The target is a bacterial HTH arsR-type domain-containing protein.

Target sequence: MDPWVFERAARVIRVLGHPLRLRILESLEIGERNVADLQDELEANQAVISQQLAILRAEDVVAARRDGPRGYYRIIEPKVSHILDCIRQCDLPGRNDLIPLAGLAVLGAGVGDRSDGPDGPPGRRPHP

Starting nanobody, numbered sequentially along the chain: EVQLVESGGGLVQAGGSLRLSCVASGITIENSTMAWYRQPPGNERDWVATILGDRIGYADSVKGRFTVSRDNAKNTLYLQMNSLEPEDTATYYCWDLYRDIWGQGTLVTVSS

Backbone model:
Amino acid sequence: MDPWVFERAARVIRVLGHPLRLRILESLEIGERNVADLQDELEANQAVISQQLAILRAEDVVAARRDGPRGYYRIIEPKVSHILDCIRQCDLPGRNDLIPLAGLAVLGAGVGDRSDGPDGPPGRRPHP
Amino acid sequence: EVQLVESGGGLVQAGGSLRLSCVASGITIENSTMAWYRQPPGNERDWVATILGDRIGYADSVKGRFTVSRDNAKNTLYLQMNSLEPEDTATYYCWDLYRDIWGQGTLVTVSS
């Protein structure tokens, strides 16, 4: 078995192990969002959301594109959609229920957020 | 073999309507997150609309004019485009997020 597959899978799982990141990803499942959209929807601090998006982007779970002054995000790791679907199904046998991801959305002021970074348009995903 | 094939593009006058189709083969799209994107000439792909079950999201630029829908019996995703404007000129793609599969696109040209 290729160790690269397990290394990538572990990174994705580790990145998803955070309540606010899961809520961000759930929001991104139904469309692209910028930071202001996520801030309003999740009632969370801009710096905290930007920090979490930077983490997701560094692991190639989301991609950013520019639309004028705004950065818009979308999910690019298909495993996320499968994992969220599994989470929605886990509470009831034979039913599709979403596990509530609501909790305190704000984890406090963390280290400063990152800008969108130097990335150009999102490319194809040749890795896992 | 999995494919997404778009159709229904063409030349239309401003104010007109078109309906795009995206037929899936080799997979069932009923439980997938499906989206429409468009690429204007010389620009990046822009998000248009997403459907996941009964949840639907639209880009601000198309709200009220475009409607996404899905026919599970035909395994087909639709985009109804009304009140078309020249700025809607683009190649339109369907995307299956669940499998990260894109169609080849269908060209829509809106003349003034």

All structures here are predictions, and every effect on binding is judged from how a model scores the interface, with nothing measured.

The first mutant is L97A in the binder's CDR3, where leucine packs against target I75. It is inferior to the parent, the best design so far, by the score. The model cannot place the mutant with confidence, probably because alanine is too short to keep this hydrophobic contact. L97 stays.

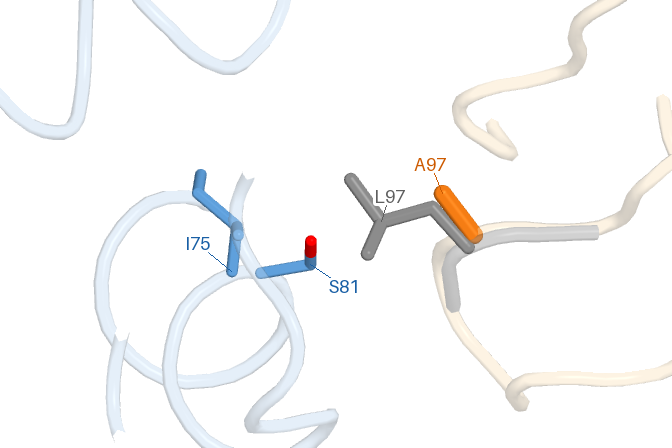
L97A near target I75 and S81, with the old side chain gray, the new one orange and target residues blue. These views use one predicted model apiece and draw its polar contacts as dashes; a bond that most other predictions lack is treated as absent in the text.

Next door, Y98H replaces a CDR3 tyrosine that packs on target S81 and H82 and makes hydrogen bonds to H82, one involving backbone. The swap is computed to be about neutral and is not kept. Histidine retains the packing without the hydrogen bonds, suggesting that a ring against this helix matters more than those bonds do.

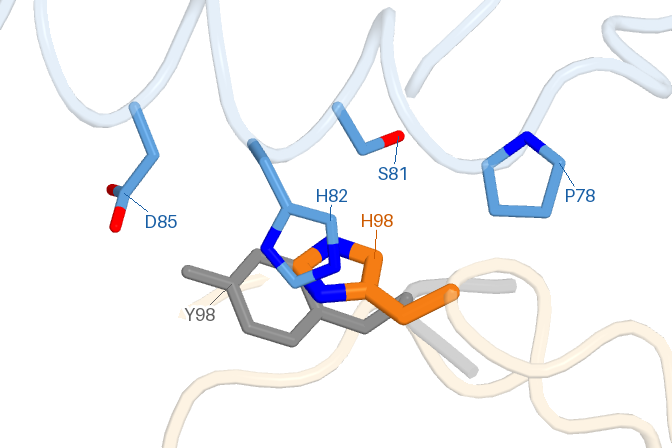
Y98H with target P78, S81, H82 and D85.

Y98H is then paired with D100Y, at a CDR3 aspartate that only grazes target I76, P78 and R125. The pair is computed to be unfavorable and is dropped. No reliable pose emerges. Since Y98H alone is tolerated, D100Y is the likelier cause, perhaps through its bulk or the loss of the acid.

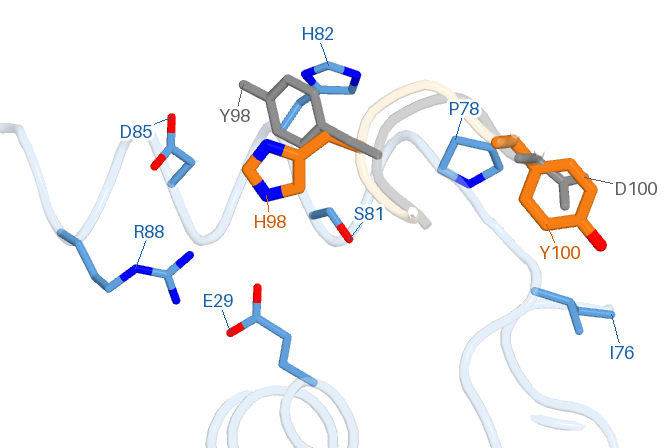
Y98H and D100Y with target residues including I76, P78, S81 and H82.

In CDR2, T50S removes a methyl group from a threonine resting on target I30. This mutant is superior by the score and becomes the parent. Serine still packs on I30, and the smaller side chain may let the two surfaces settle together more easily.

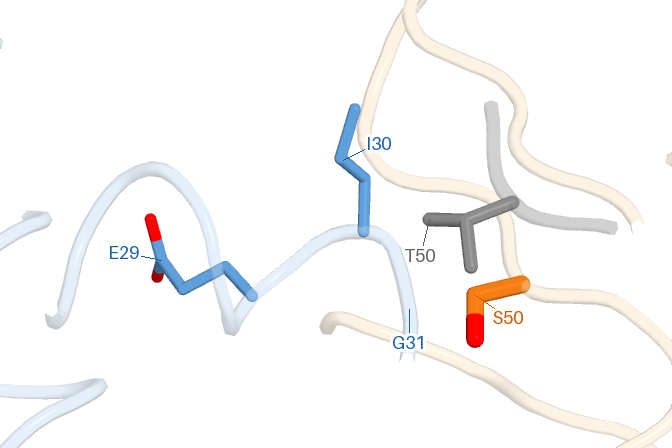
T50S with target E29, I30 and G31.

S50M and R55T change two CDR2 residues that both lie against target I30. In this parent, R55 also forms a salt bridge with target E29 and a hydrogen bond to the E26 backbone, though it sits near the like charge of R88. The mutant is far inferior by the score and is discarded. Its placement is uncertain. Methionine could crowd I30, and threonine lacks arginine's reach and charge, but the two effects cannot be separated.

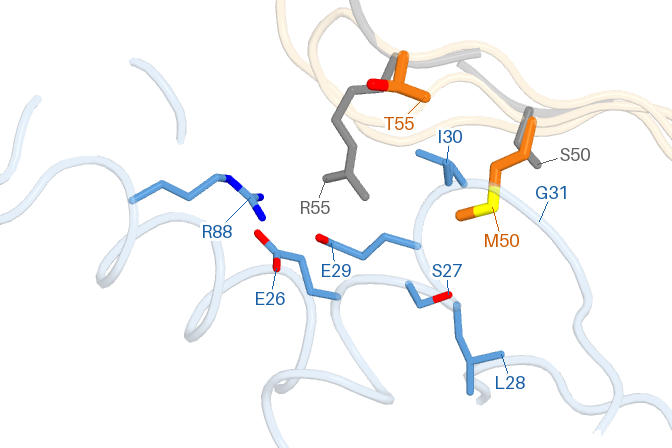
S50M and R55T laid onto the parent's pose, with target residues including E26, E29, I30 and R88.

The next mutant combines T33A, at a CDR1 threonine that brushes target E29 and S81, with Y98F, at the tyrosine on target S81 and H82. It scores about level with the parent, which stays. A33 just reaches E29, while F98 packs on S81, H82 and D85 and keeps the backbone hydrogen bond to H82. The tyrosine hydroxyl again looks dispensable.

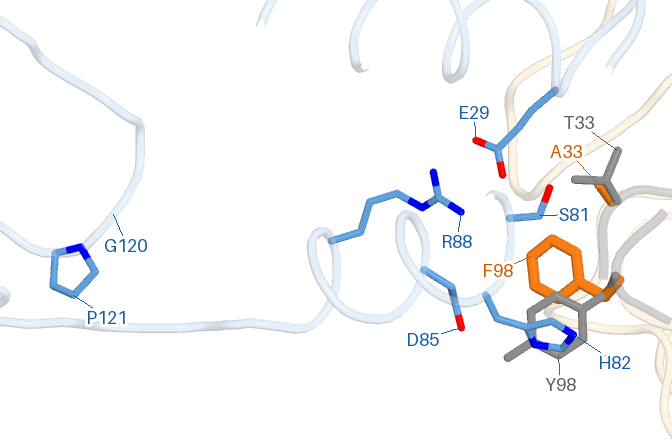
T33A and Y98F with target residues including E29, S81, H82 and D85.

T33E puts an acid at that same lightly contacting position beside target E29 and S81. The swap is computed to be strongly unfavorable, and T33 remains. The model finds no convincing pose, plausibly because the longer, negative side chain would crowd and repel E29.

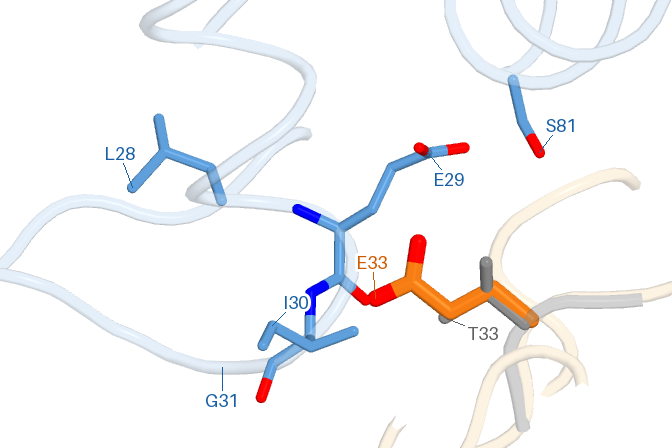
T33E laid onto the parent's pose, with target residues including E29, I30 and S81.

T33A alone shortens the threonine that skims target E29 and S81. The score is essentially unchanged, and so is the parent. Alanine keeps a faint contact with E29, the pose shifts, and binder R55 gains packing on target E26. Position 33 appears to need little beyond a small, uncharged side chain.

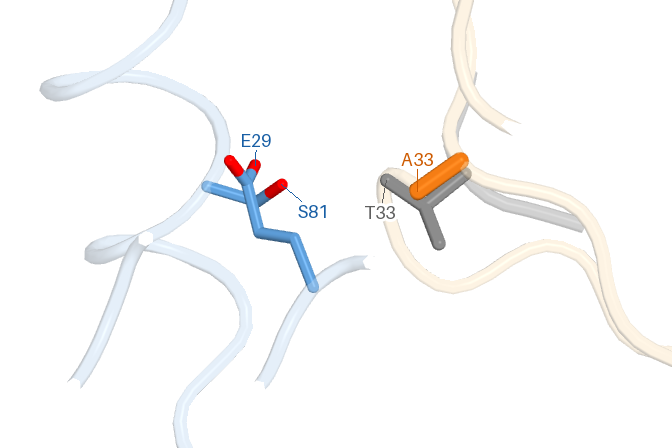
T33A with target E29 and S81.

S50T restores the original threonine against target I30, while R55H replaces the arginine that engages target E26, E29 and I30. By the score this mutant is much inferior, and it is set aside. It has no dependable pose. The starting design docks with T50, so R55H is the main suspect: a short, mostly neutral histidine is unlikely to reproduce arginine's polar contacts.

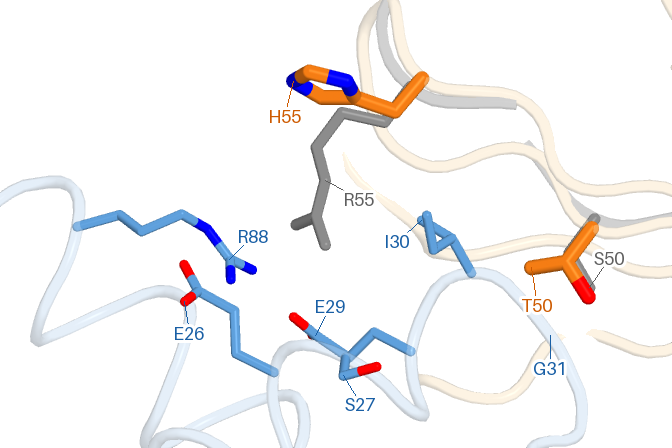
S50T and R55H laid onto the parent's pose, with target residues including E26, E29, I30 and R88.

L52G removes the CDR2 side chain that packs on target E29. It is computed to be highly unfavorable, so L52 stays. The binder can no longer be placed confidently. Glycine presumably leaves a gap over E29 and may also loosen the loop.

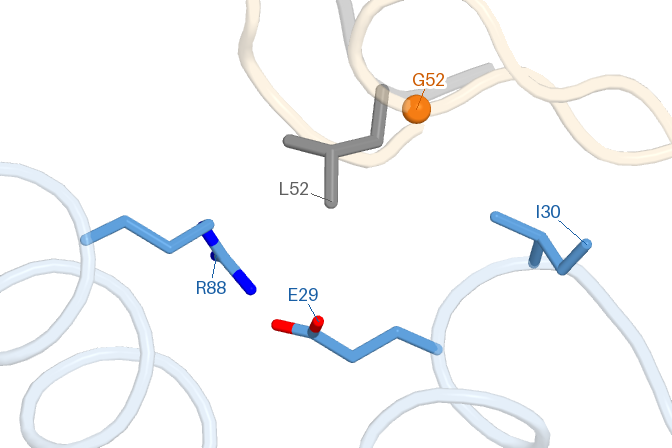
L52G with target E29, I30 and R88.

In CDR1, S32H is combined with T33A. S32 has no consistent contact with the target, and T33 lightly touches target E29 and S81. The pair is computed to be favorable, and both swaps enter the parent. H32 makes no lasting contact either, and A33 still grazes E29. T33A alone is neutral, which points to S32H, on its own or with the alanine, but the contacts do not explain the gain.

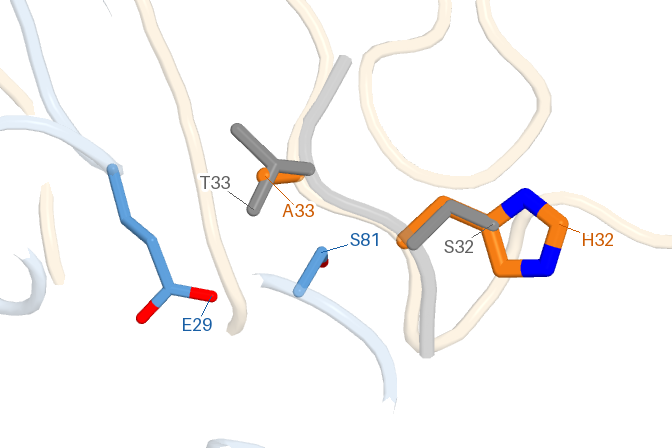
S32H and T33A with target E29 and S81.

R99T replaces a CDR3 arginine that has no steady partner on the target. The mutant is superior by the score and takes over as parent. T99 also stays clear of the target, so any benefit is likely indirect, perhaps through the shape or charge of the loop that carries L97 and Y98.

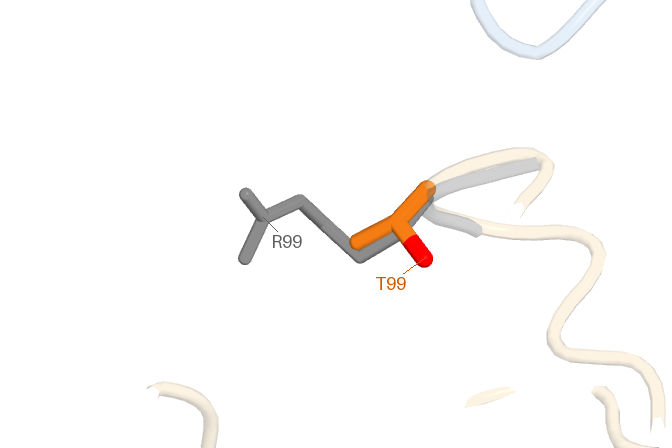
R99T, with no target residue close enough to be drawn.

L52H and Y98T alter the leucine on target E29 and the tyrosine that now covers target S81, H82 and D85. Together they are computed to be very unfavorable and are not carried forward. H52 hydrogen-bonds to E29 in place of packing, and T98 packs only on H82, without hydrogen bonds. Binder L97 trades a contact with target S81 for one with E29. Lost packing at either swapped position could be responsible.

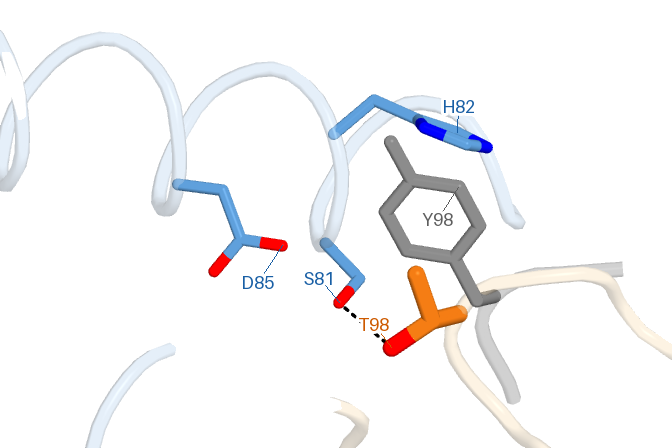
Y98T with target S81, H82 and D85.

Two CDR2 swaps follow: L52W at the leucine on target E29, and G57Y at a glycine that just meets target I30. The mutant is far inferior by the score, leaving the parent in place. No confident pose is found. Two large rings may overfill the space around E29 and I30, though either could be enough.

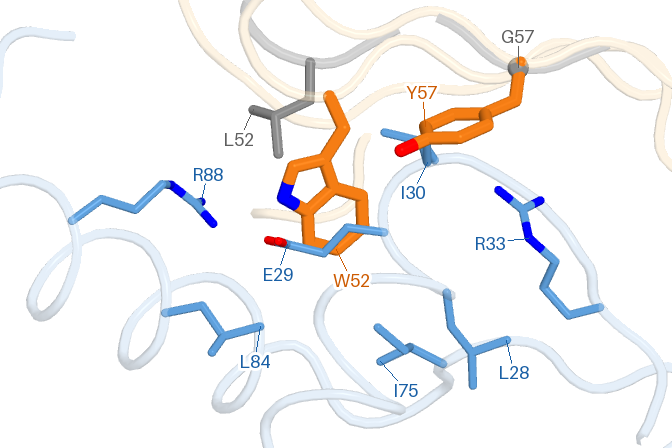
L52W and G57Y laid onto the parent's pose, with target residues including E29, I30 and R88.

G57I changes the same glycine near target I30, and D100M replaces the aspartate that now packs on target P78. This combination is computed to be strongly unfavorable and is dropped. The model again fails to settle on a pose. Both positions have fared poorly with larger, more hydrophobic residues, but neither has been changed alone.

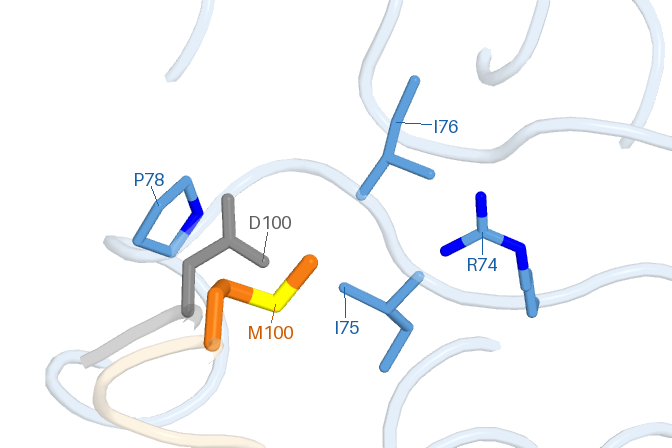
D100M with target R74, I75, I76 and P78.

L52F exchanges the leucine on target E29 for an aromatic ring. The score ranks it far inferior, and leucine is retained. F52 still packs on E29 and also reaches target R88, so an added contact need not help. With glycine also unfavorable, the site seems to call for leucine's particular size and shape.

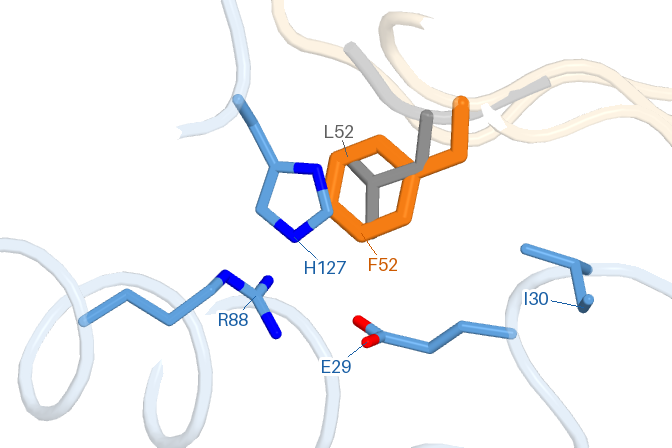
L52F with target E29, I30, R88 and H127.

N31S shortens a CDR1 asparagine at the fringe of target D85 and Q89, and S50T replaces the serine on target I30. The mutant is inferior by the score and is not kept. S31 grazes only D85, T50 still packs on I30, and binder L97 gains contact with target E29. The result agrees with the earlier preference for serine at 50, although N31S may contribute.

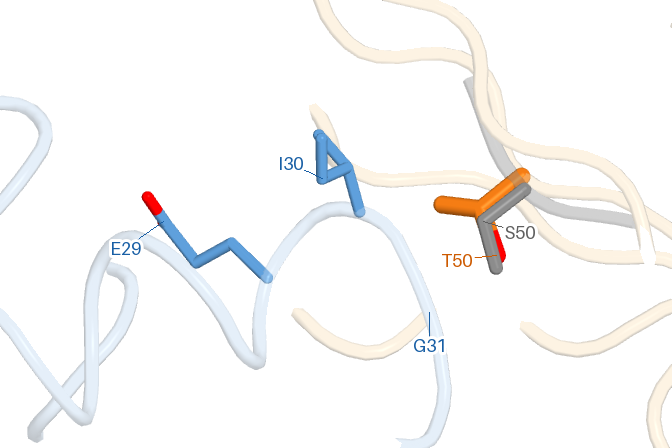
S50T with target E29, I30 and G31.

The best design overall carries S32H, T33A, T50S and R99T. It is far superior to the start by the score, and its predicted interface is moderately confident.

Final sequence: EVQLVESGGGLVQAGGSLRLSCVASGITIENHAMAWYRQPPGNERDWVASILGDRIGYADSVKGRFTVSRDNAKNTLYLQMNSLEPEDTATYYCWDLYTDIWGQGTLVTVSS

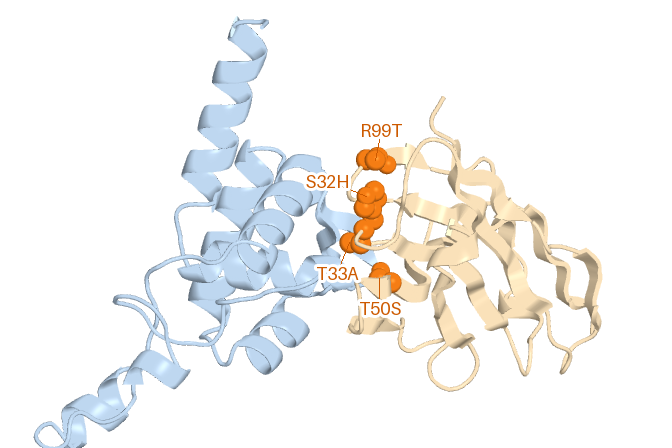
The final complex, with the target pale blue, the binder pale orange and the side chains that differ from the start as orange spheres.

Against this target, the predictions favor a close fit of CDR2 around target E29 and I30: a small serine at binder position 50, leucine at 52, and a long, positive arginine at 55 that reaches the target's E26 backbone. In CDR3 they favor a hydrophobic L97 against target I75 and S81, and a ring at 98 against target S81, H82 and D85, with histidine or phenylalanine about as suitable as tyrosine.

The framework supplies further modelled contacts that no mutant tests. Binder Y37 hydrogen-bonds to target E32 and packs on E32 and R74, binder W47 lies on target G31 and E32, and binder D46 forms a salt bridge with target R65. Outside the direct contacts, the predictions favor T99, and H32 alongside a small A33, for reasons that remain unclear.

They disfavor an acid at binder position 33, trimming L97 to alanine, and either glycine or a bulky ring at 52. Replacing R55, enlarging G57 and putting a large hydrophobic residue at 100 also look best avoided, though that evidence comes from paired swaps.